Biochemist: Our target is thioredoxin, whose active-site cysteines lie in a shallow surface beside an exposed tryptophan. How does a binder hold on to a patch that mixes greasy side chains, bare backbone and charges? We start from a nanobody, with both chains numbered sequentially rather than by an antibody scheme.

Target: MVHKVAKKAEFDSILKSHERVAVDFTATWCGPCKMIGPKFEKLAEKYSSIKFIKVDVDENSETSEAHGISAMPTFKFFKNGLEVDKLVGANEGELDKRLLNLASL

Starting binder: QLQLVESGGGLVQAGGSLRLSCTASGSSDLMGWFRQGPGKEREFVASIYRSGGSTYYADSVKGRFTISRDNAKNTLYLQMNSLKSEDTAVYYCAALTPINDLAVELHWGKGTRVTVSS

A model of the two together, with the target as the first chain:
């Protein structure tokens, strides 16, 4: 189950408190985002060692601006609070590949 | 880089009307309006597709606001009728342009202020 993080303070806290974090930067009016969202939810069940969250860039603009989001969907992958990978676009195969790699770091 | 410039904001009495405009420097498949009220998060208002003219509205504005576009002029409009004090916000024009089949790029204007007085 993917938690929607509405505030930057909560986002930063999650990065500090979880070893591995995967983030879906998304928007409700974004077509490709709607296609990949359910897949991201299912992948959260597969990779139990990774904290899955999402950020709606329209609702939480402070977080999306801090992370330089100008295209959607953008997935970012964090290890010990540091960005280690990024994927732009609704590519399920690439998403799974990046999650597998994050889980092994 | 797609540029978006809003106009038409101002002060209006409750129950009144305003028409917002947004001129884009190029074409875009999906355009929309968002707003940010005092102390609130930015929220979706309405969107419209270039092809077919399909429109979508937030529940809070349905029946009162009408989004439209003039594709020849690359201009987006928002007709706001029956305005309420809770419609007070900075209104932003936004556009999504495809990067490829799997991703879109988001573009924002600088906003135009609407104040509804009671």
């Amino acid at each position: 189950m993917v938690h929607k993080v509405a505030k930057k303070a909560e986002f930063d806290s999650i990065l500090k408190s979880h070893e591995r974090v995967a983030v879906d930067f998304t928007a409700t009016w974004c077509g490709p985002c709607k296609m990949i969202g359910p897949k991201f939810e299912k992948l959260a069940e597969k990779y139990s060692s990774i904290k899955f969250i999402k950020v709606d860039v329209d609702e939480n603009s402070e977080t999306s601006e801090a992370h330089g989001i100008s295209a959607m969907p953008t997935f970012k992958f964090f290890k010990n609070g540091l960005e280690v990978d990024k994927l732009v676009g609704a590519n399920e195969g690439e998403l799974d590949k990046r999650l597998l790699n994050l889980a092994s770091l | 880089q797609l540029q978006l410039v809003e106009s038409g904001g101002g002060l209006v009495q409750a129950g009144g009307s305003l028409r917002l405009s947004c001129t884009a420097s190029g074409s875009s498949d999906l355009m929309g309006w968002f707003r940010q009220g005092p102390g609130k998060e930015r929220e979706f208002v309405a969107s419209i597709y270039r092809s077919g003219g399909s429109t979508y509205y937030a529940d809070s504005v349905k029946g009162r606001f009408t989004i439209s576009r003039d594709n020849a002029k690359n201009t987006l409009y928002l007709q706001m009728n029956s305005l309420k004090s809770e419609d007070t916000a900075v209104y932003y024009c936004a556009a999504l342009t495809p990067i490829n089949d799997l991703a879109v790029e988001l573009h924002w204007g600088k906003g135009t202020r609407v104040t509804v007085s009671s």

Structural biologist: All the structures and binding outcomes here are computed, not measured. Initially, binder L30, F34, S47, A94 and L96 surround target W29. Binder L102, V104 and L106 form backbone hydrogen bonds with target A90, M72 and S70, respectively. Each candidate is built on the best design so far and compared with it.

Biochemist: Binder G32 grazes target W29, and E105 grazes S70 and A71, while V104 rests against C30, P32 and M72. Is binding better after G32Y, V104M and E105W, or not?

Structural biologist: It's predicted to be far worse. No reliable binding arrangement emerges. All three side chains grow, so crowding is plausible, but none can be singled out.

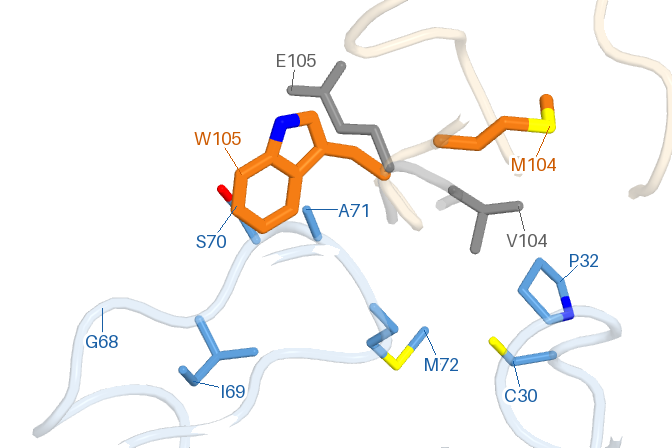
V104M and E105W are overlaid on the earlier pose near target C30, P32, S70, A71 and M72, with old side chains gray, new ones orange and target residues blue. Each close-up shows one of several predicted models, with close polar atoms joined by dashes; the text follows the consensus of the predictions, so the two can differ.

Biochemist: Binder L30 lies against target W29, D101 brushes P32, and L106 contacts S70 and M72. Rate L30E, D101P and L106D: helps, hurts, or neutral?

Structural biologist: Hurts badly, by prediction, leaving the binder's placement uncertain. Replacing two leucines with acids may put charge where shedding water is costly.

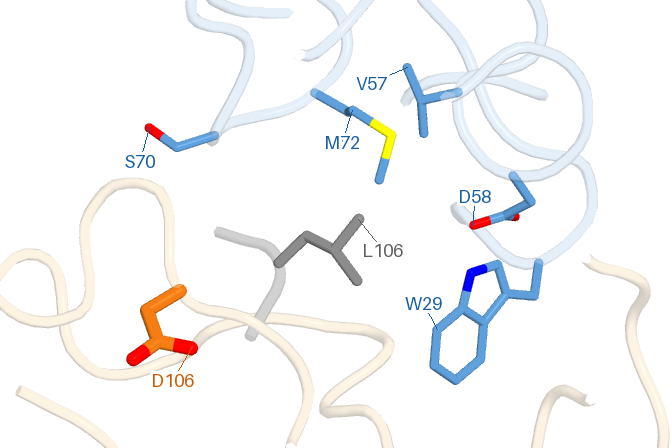
L106D is overlaid on the earlier pose near target W29, D58, S70 and M72.

Biochemist: Does L30S alone, replacing that leucine against target W29, make the binder bind better?

Structural biologist: Yes, predicted binding goes up, and the change is kept. Serine still touches W29, binder L106 now reaches that ring too, and binder R42 gains a salt bridge to target E65. A small, uncharged residue may let its neighbours settle closer.

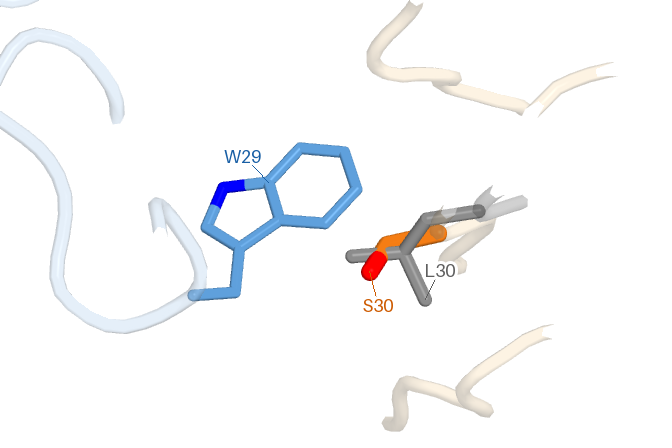
L30S is shown beside target W29.

Biochemist: Binder I99 skims target A71, and V104 sits against C30, P32 and M72. Is I99M with V104I predicted to strengthen or weaken binding?

Structural biologist: To weaken it greatly, with no dependable model of the complex. Isoleucine adds just one carbon, so the space at 104 may be tight, although I99M could share the blame.

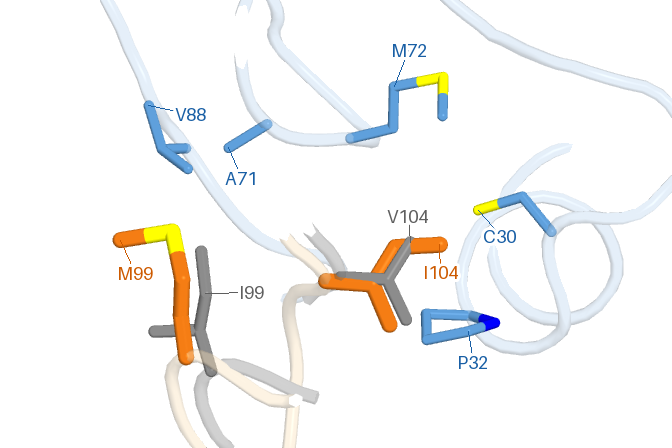
V104I and I99M are shown with target C30, P32, A71, M72 and V88.

Biochemist: Binder P98 has no lasting contact, while L106 touches target W29 and M72 and bonds to the S70 backbone. Could P98R and L106R boost affinity?

Structural biologist: Yes, a boost is predicted, and both carry forward. Binder R98 leans on target P32. R106 gives up M72 and S70 but keeps W29 and forms a salt bridge with D58, while the binder's R42 bridge disappears. Arginine probably suits 106 because it can lie along a ring and reach an acid at once.

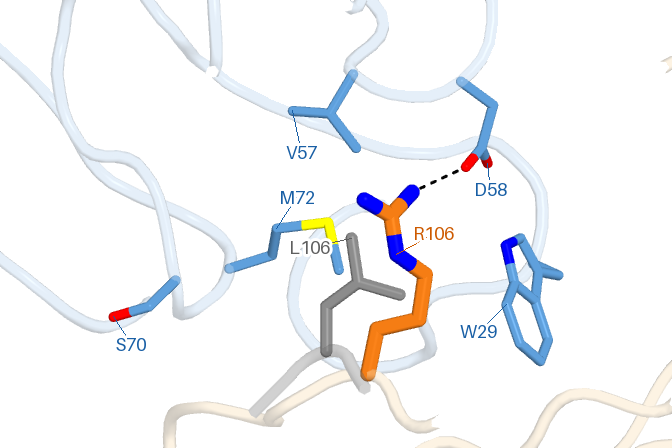
L106R is shown with target W29, D58, S70 and M72.

Biochemist: Binder L96 covers target W29 and C30, and A103 lightly touches P32, M72, V88 and G89. With L96Y and A103V, would the binder lose grip?

Structural biologist: Yes, its modelled grip would loosen sharply. Y96 meets target W29 and M72, and V103 meets V88, but binder L102, V104 and R106 lose their packing against N91, M72 and W29, respectively. The added bulk may displace these neighbours.

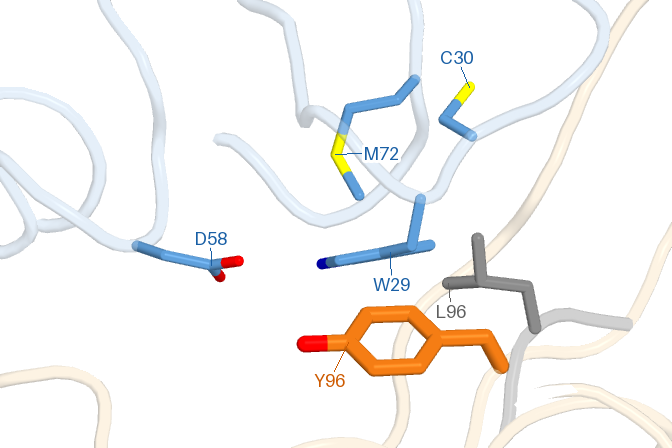
L96Y is shown with target W29, C30, D58 and M72.

Biochemist: Take that same L96, along with binder R106, which holds target W29 and D58. Is binding better after L96K and R106S, or not?

Structural biologist: It's far worse in the prediction. K96 retains W29 and C30 and takes over the D58 bridge, but S106 only grazes M72. Binder Y49 also loses contacts with target T28 and K34. Apparently a bridge from elsewhere cannot replace the arginine arrangement.

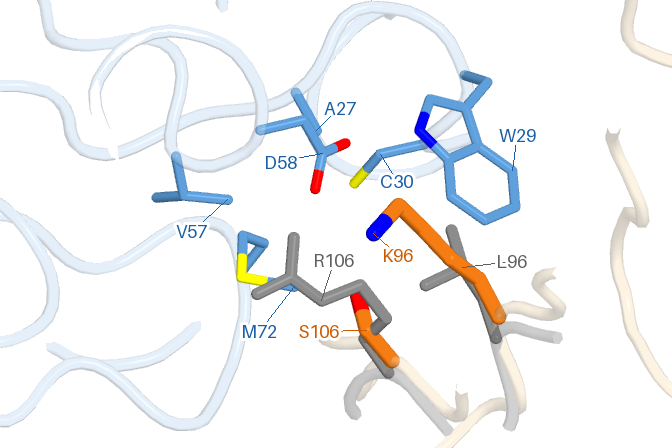
L96K and R106S are shown with target W29, C30, D58 and M72.

Biochemist: Binder I99 makes only glancing contact with target A71. Does I99P help, hurt, or do neither?

Structural biologist: It hurts predicted binding. Proline makes no stable contact, and binder Y49 loses its hydrogen bond to target T28. Proline restricts the backbone, so the effect may travel through loop shape.

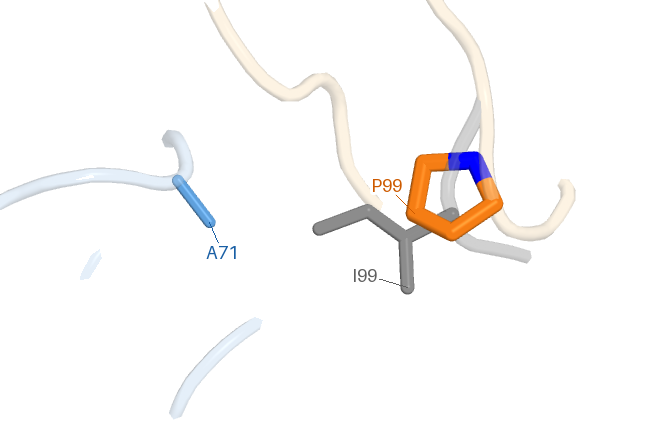
I99P is shown with target A71.

Biochemist: Binder Y49 bonds to the target's T28 backbone and rests on W29 and K34. I99 skims A71, and V104 meets C30, P32 and M72. Do Y49H, I99V and V104W improve binding?

Structural biologist: No, this candidate is expected to bind much worse. H49 and V99 hold no steady contact. W104 keeps the M72 backbone bond but packs against C30, G31 and P32, and binder Y56 gains a hydrogen bond to target K34. Losses at 49 and against M72 probably outweigh the gains.

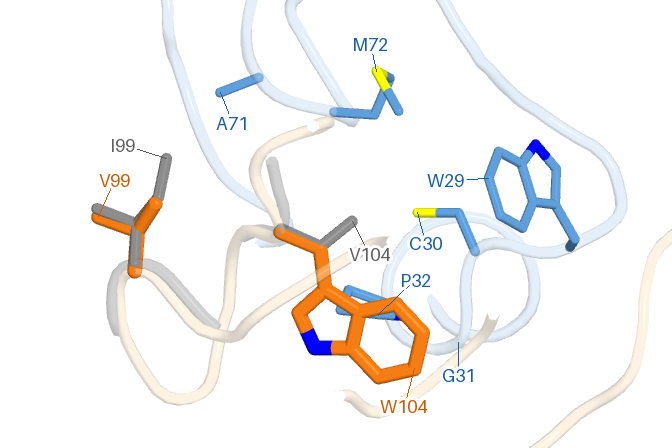
V104W and I99V are shown with target C30, G31, P32, A71 and M72.

Biochemist: Binder M31 brushes target W29, E105 brushes S70, and R106 holds W29 and D58. Are M31I, E105H and R106N predicted to strengthen or weaken binding?

Structural biologist: To weaken it substantially. I31 remains peripheral, H105 bonds to the S70 backbone, and N106 touches M72. Binder R42 and W108 pick up target D58, but the salt bridge is gone, as are hydrogen bonds from binder S30 and Y49. Those losses may explain it, along with binder E41 nearing the like-charged target E59.

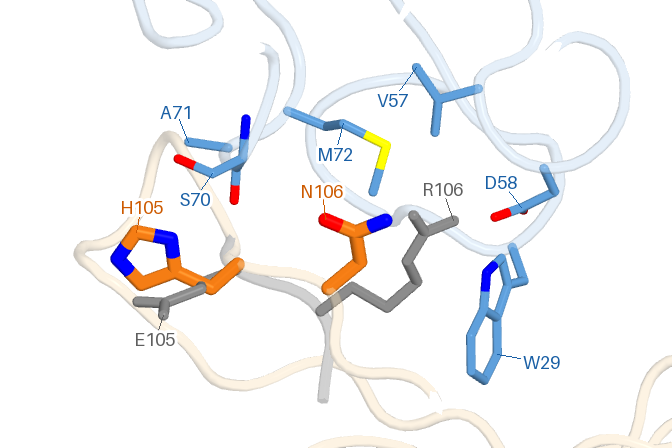
R106N and E105H are shown with target W29, D58, S70 and M72.

Biochemist: Could R106L alone, restoring leucine in place of the arginine on target W29 and D58, boost affinity?

Structural biologist: No, computed affinity falls. Leucine keeps W29 and recovers M72 and S70, but cannot pair with D58. Binder S30 and Y49 lose their hydrogen bonds, and Y49 leaves W29. Because R98 stays, this isolates a benefit of R106, which may help position those other residues.

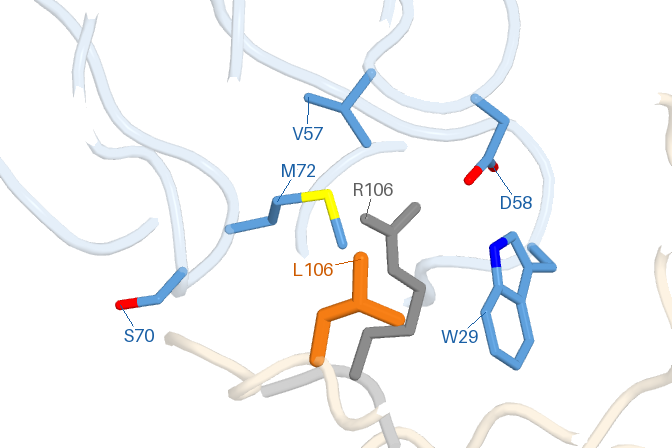
R106L is shown with target W29, D58, S70 and M72.

Biochemist: Binder G32 just reaches target W29, and E105 just reaches S70, beside R106 on W29 and D58. Would G32N, E105Q and R106Y cost the binder its grip?

Structural biologist: Its predicted grip would loosen a great deal. N32 still only grazes W29, Q105 bonds to the S70 backbone, and Y106 touches M72 and hydrogen-bonds to D58. Contacts around W29 rearrange, with binder F34 letting go. A neutral hydrogen bond may be a poor substitute for the salt bridge.

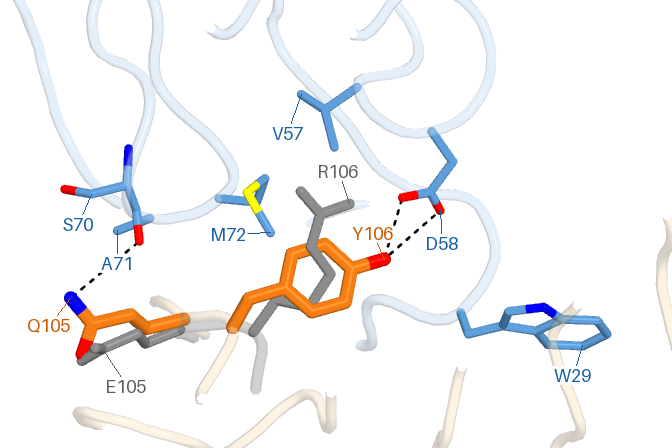
R106Y and E105Q are shown with target W29, D58, S70 and M72.

Biochemist: Binder L96 covers target W29 and C30, I99 skims A71, and V104 meets C30, P32 and M72. Do L96F, I99L and V104L make it bind better?

Structural biologist: No, modelled binding is far worse. F96 keeps only W29, and L99 brushes A71 and V88. L104 retains its backbone bond but trades M72 packing for W29, while binder Y49 leaves target K34. All three remain hydrophobic, which suggests that shape matters here.

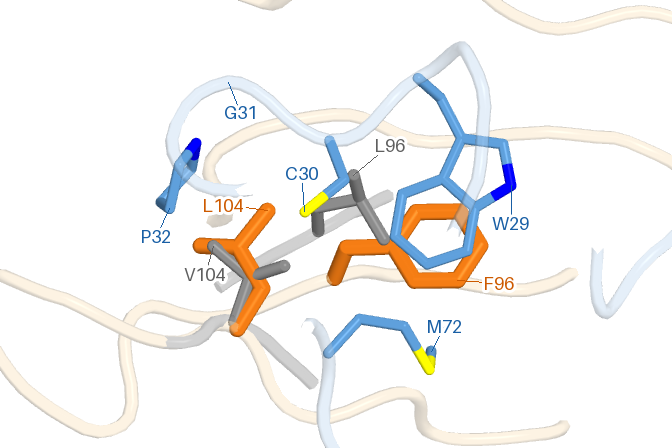
V104L and L96F are shown with target W29, C30, P32 and M72.

Biochemist: Binder Y49 hydrogen-bonds to target T28 and lies against W29 and K34. Is Y49F predicted to strengthen or weaken binding?

Structural biologist: To strengthen it, so F49 joins the best design so far. The hydrogen bond goes with the hydroxyl, but the ring keeps W29 and K34 and adds G31. Perhaps that bond never repaid the cost of taking the hydroxyl out of water.

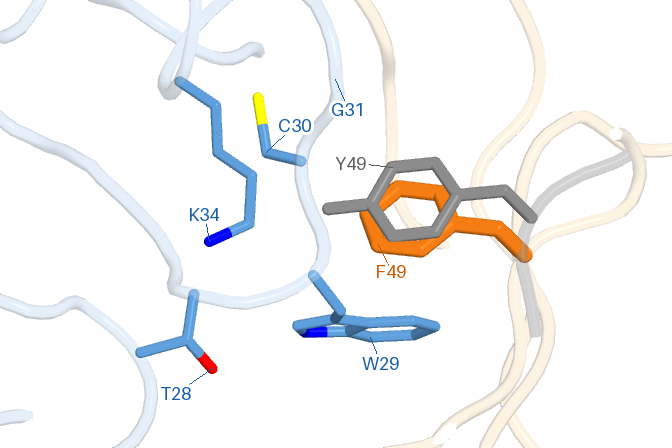
Y49F is shown with target T28, W29, G31 and K34.

Biochemist: With binder F49 on those three residues and R98 on target P32, could F49M and R98Q raise affinity?

Structural biologist: No, a large drop is predicted. Neither new residue stays in contact. Flexible methionine may lack the ring's broad face, and glutamine the arginine's reach, but their effects aren't separated.

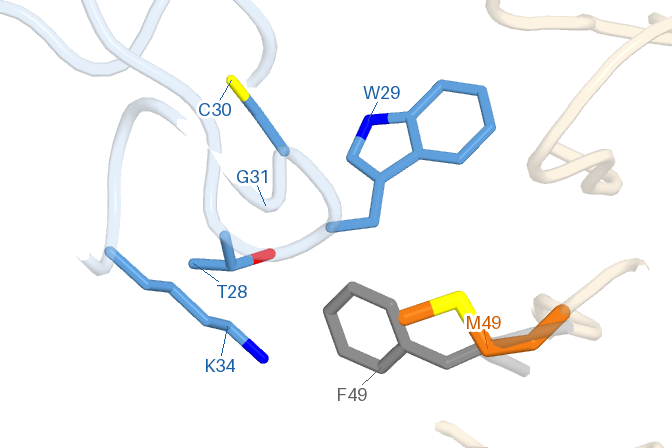
F49M is shown with target W29, G31 and K34.

Biochemist: Binder S28 and R50 have no persistent target contact, and D101 brushes target P32. With S28V, R50W and D101P, would the binder lose grip?

Structural biologist: No, its grip is predicted to tighten, and all three are kept. V28 and W50 still lack steady contacts, P101 still brushes P32, and binder S30 loses its packing against W29. The contacts don't explain this gain.

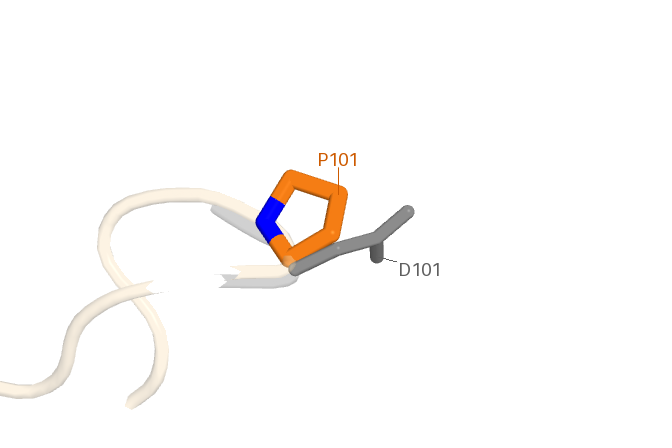
D101P is shown with no target residue near enough to draw.

Biochemist: Binder G32 and P101 lightly touch target W29 and P32, respectively, and R106 holds W29 and D58. Is binding better after G32M, P101I and R106F, or not?

Structural biologist: It's predicted to be far worse, and the binder can't be placed reliably. Phenylalanine cannot form the D58 bridge, though the other changes may also contribute.

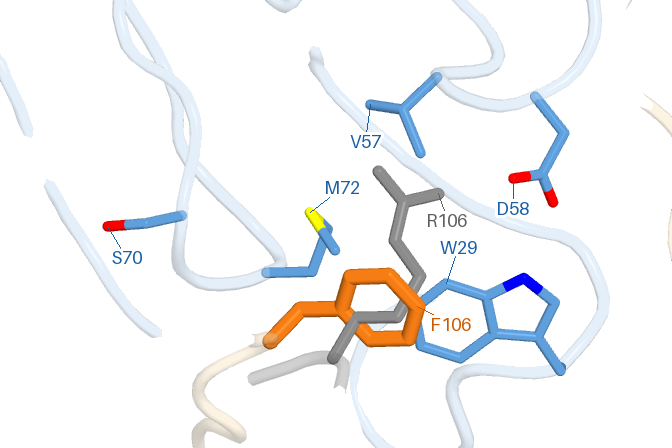
R106F is shown with target W29, D58, S70 and M72.

Biochemist: Which design comes out best overall?

Structural biologist: The one carrying S28V, L30S, Y49F, R50W, P98R, D101P and L106R. It is predicted to bind far better than the start, with a confidently modelled interface.

Final binder: QLQLVESGGGLVQAGGSLRLSCTASGSVDSMGWFRQGPGKEREFVASIFWSGGSTYYADSVKGRFTISRDNAKNTLYLQMNSLKSEDTAVYYCAALTRINPLAVERHWGKGTRVTVSS

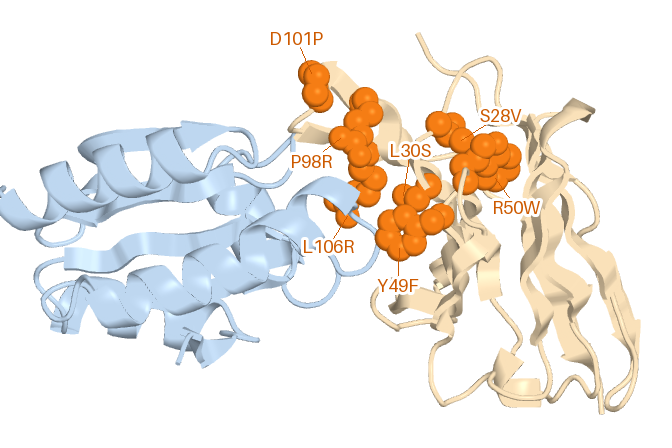
The final complex is shown with the target pale blue, the binder pale orange and side chains that differ from the start as orange spheres.

Biochemist: So what does this target want from a binder?

Structural biologist: The predictions favor enclosing target W29 with binder F34, S47, F49, A94, L96 and R106, while a small serine at 30 bonds to its backbone. They prefer phenylalanine at 49, spreading over target W29, C30, G31 and K34, and arginine at 106, combining ring contact with the D58 salt bridge. Binder R98 rests on target P32, while the aliphatic L102 and V104 add packing and pair their backbones with target A90 and M72.

They disfavor replacing R106 or putting proline at 99. Every candidate that enlarges binder G32 or V104, or replaces L96, also fares far worse, although always alongside other changes. Across this shallow surface, the predictions favor a close fit and a well-placed charge over extra bulk.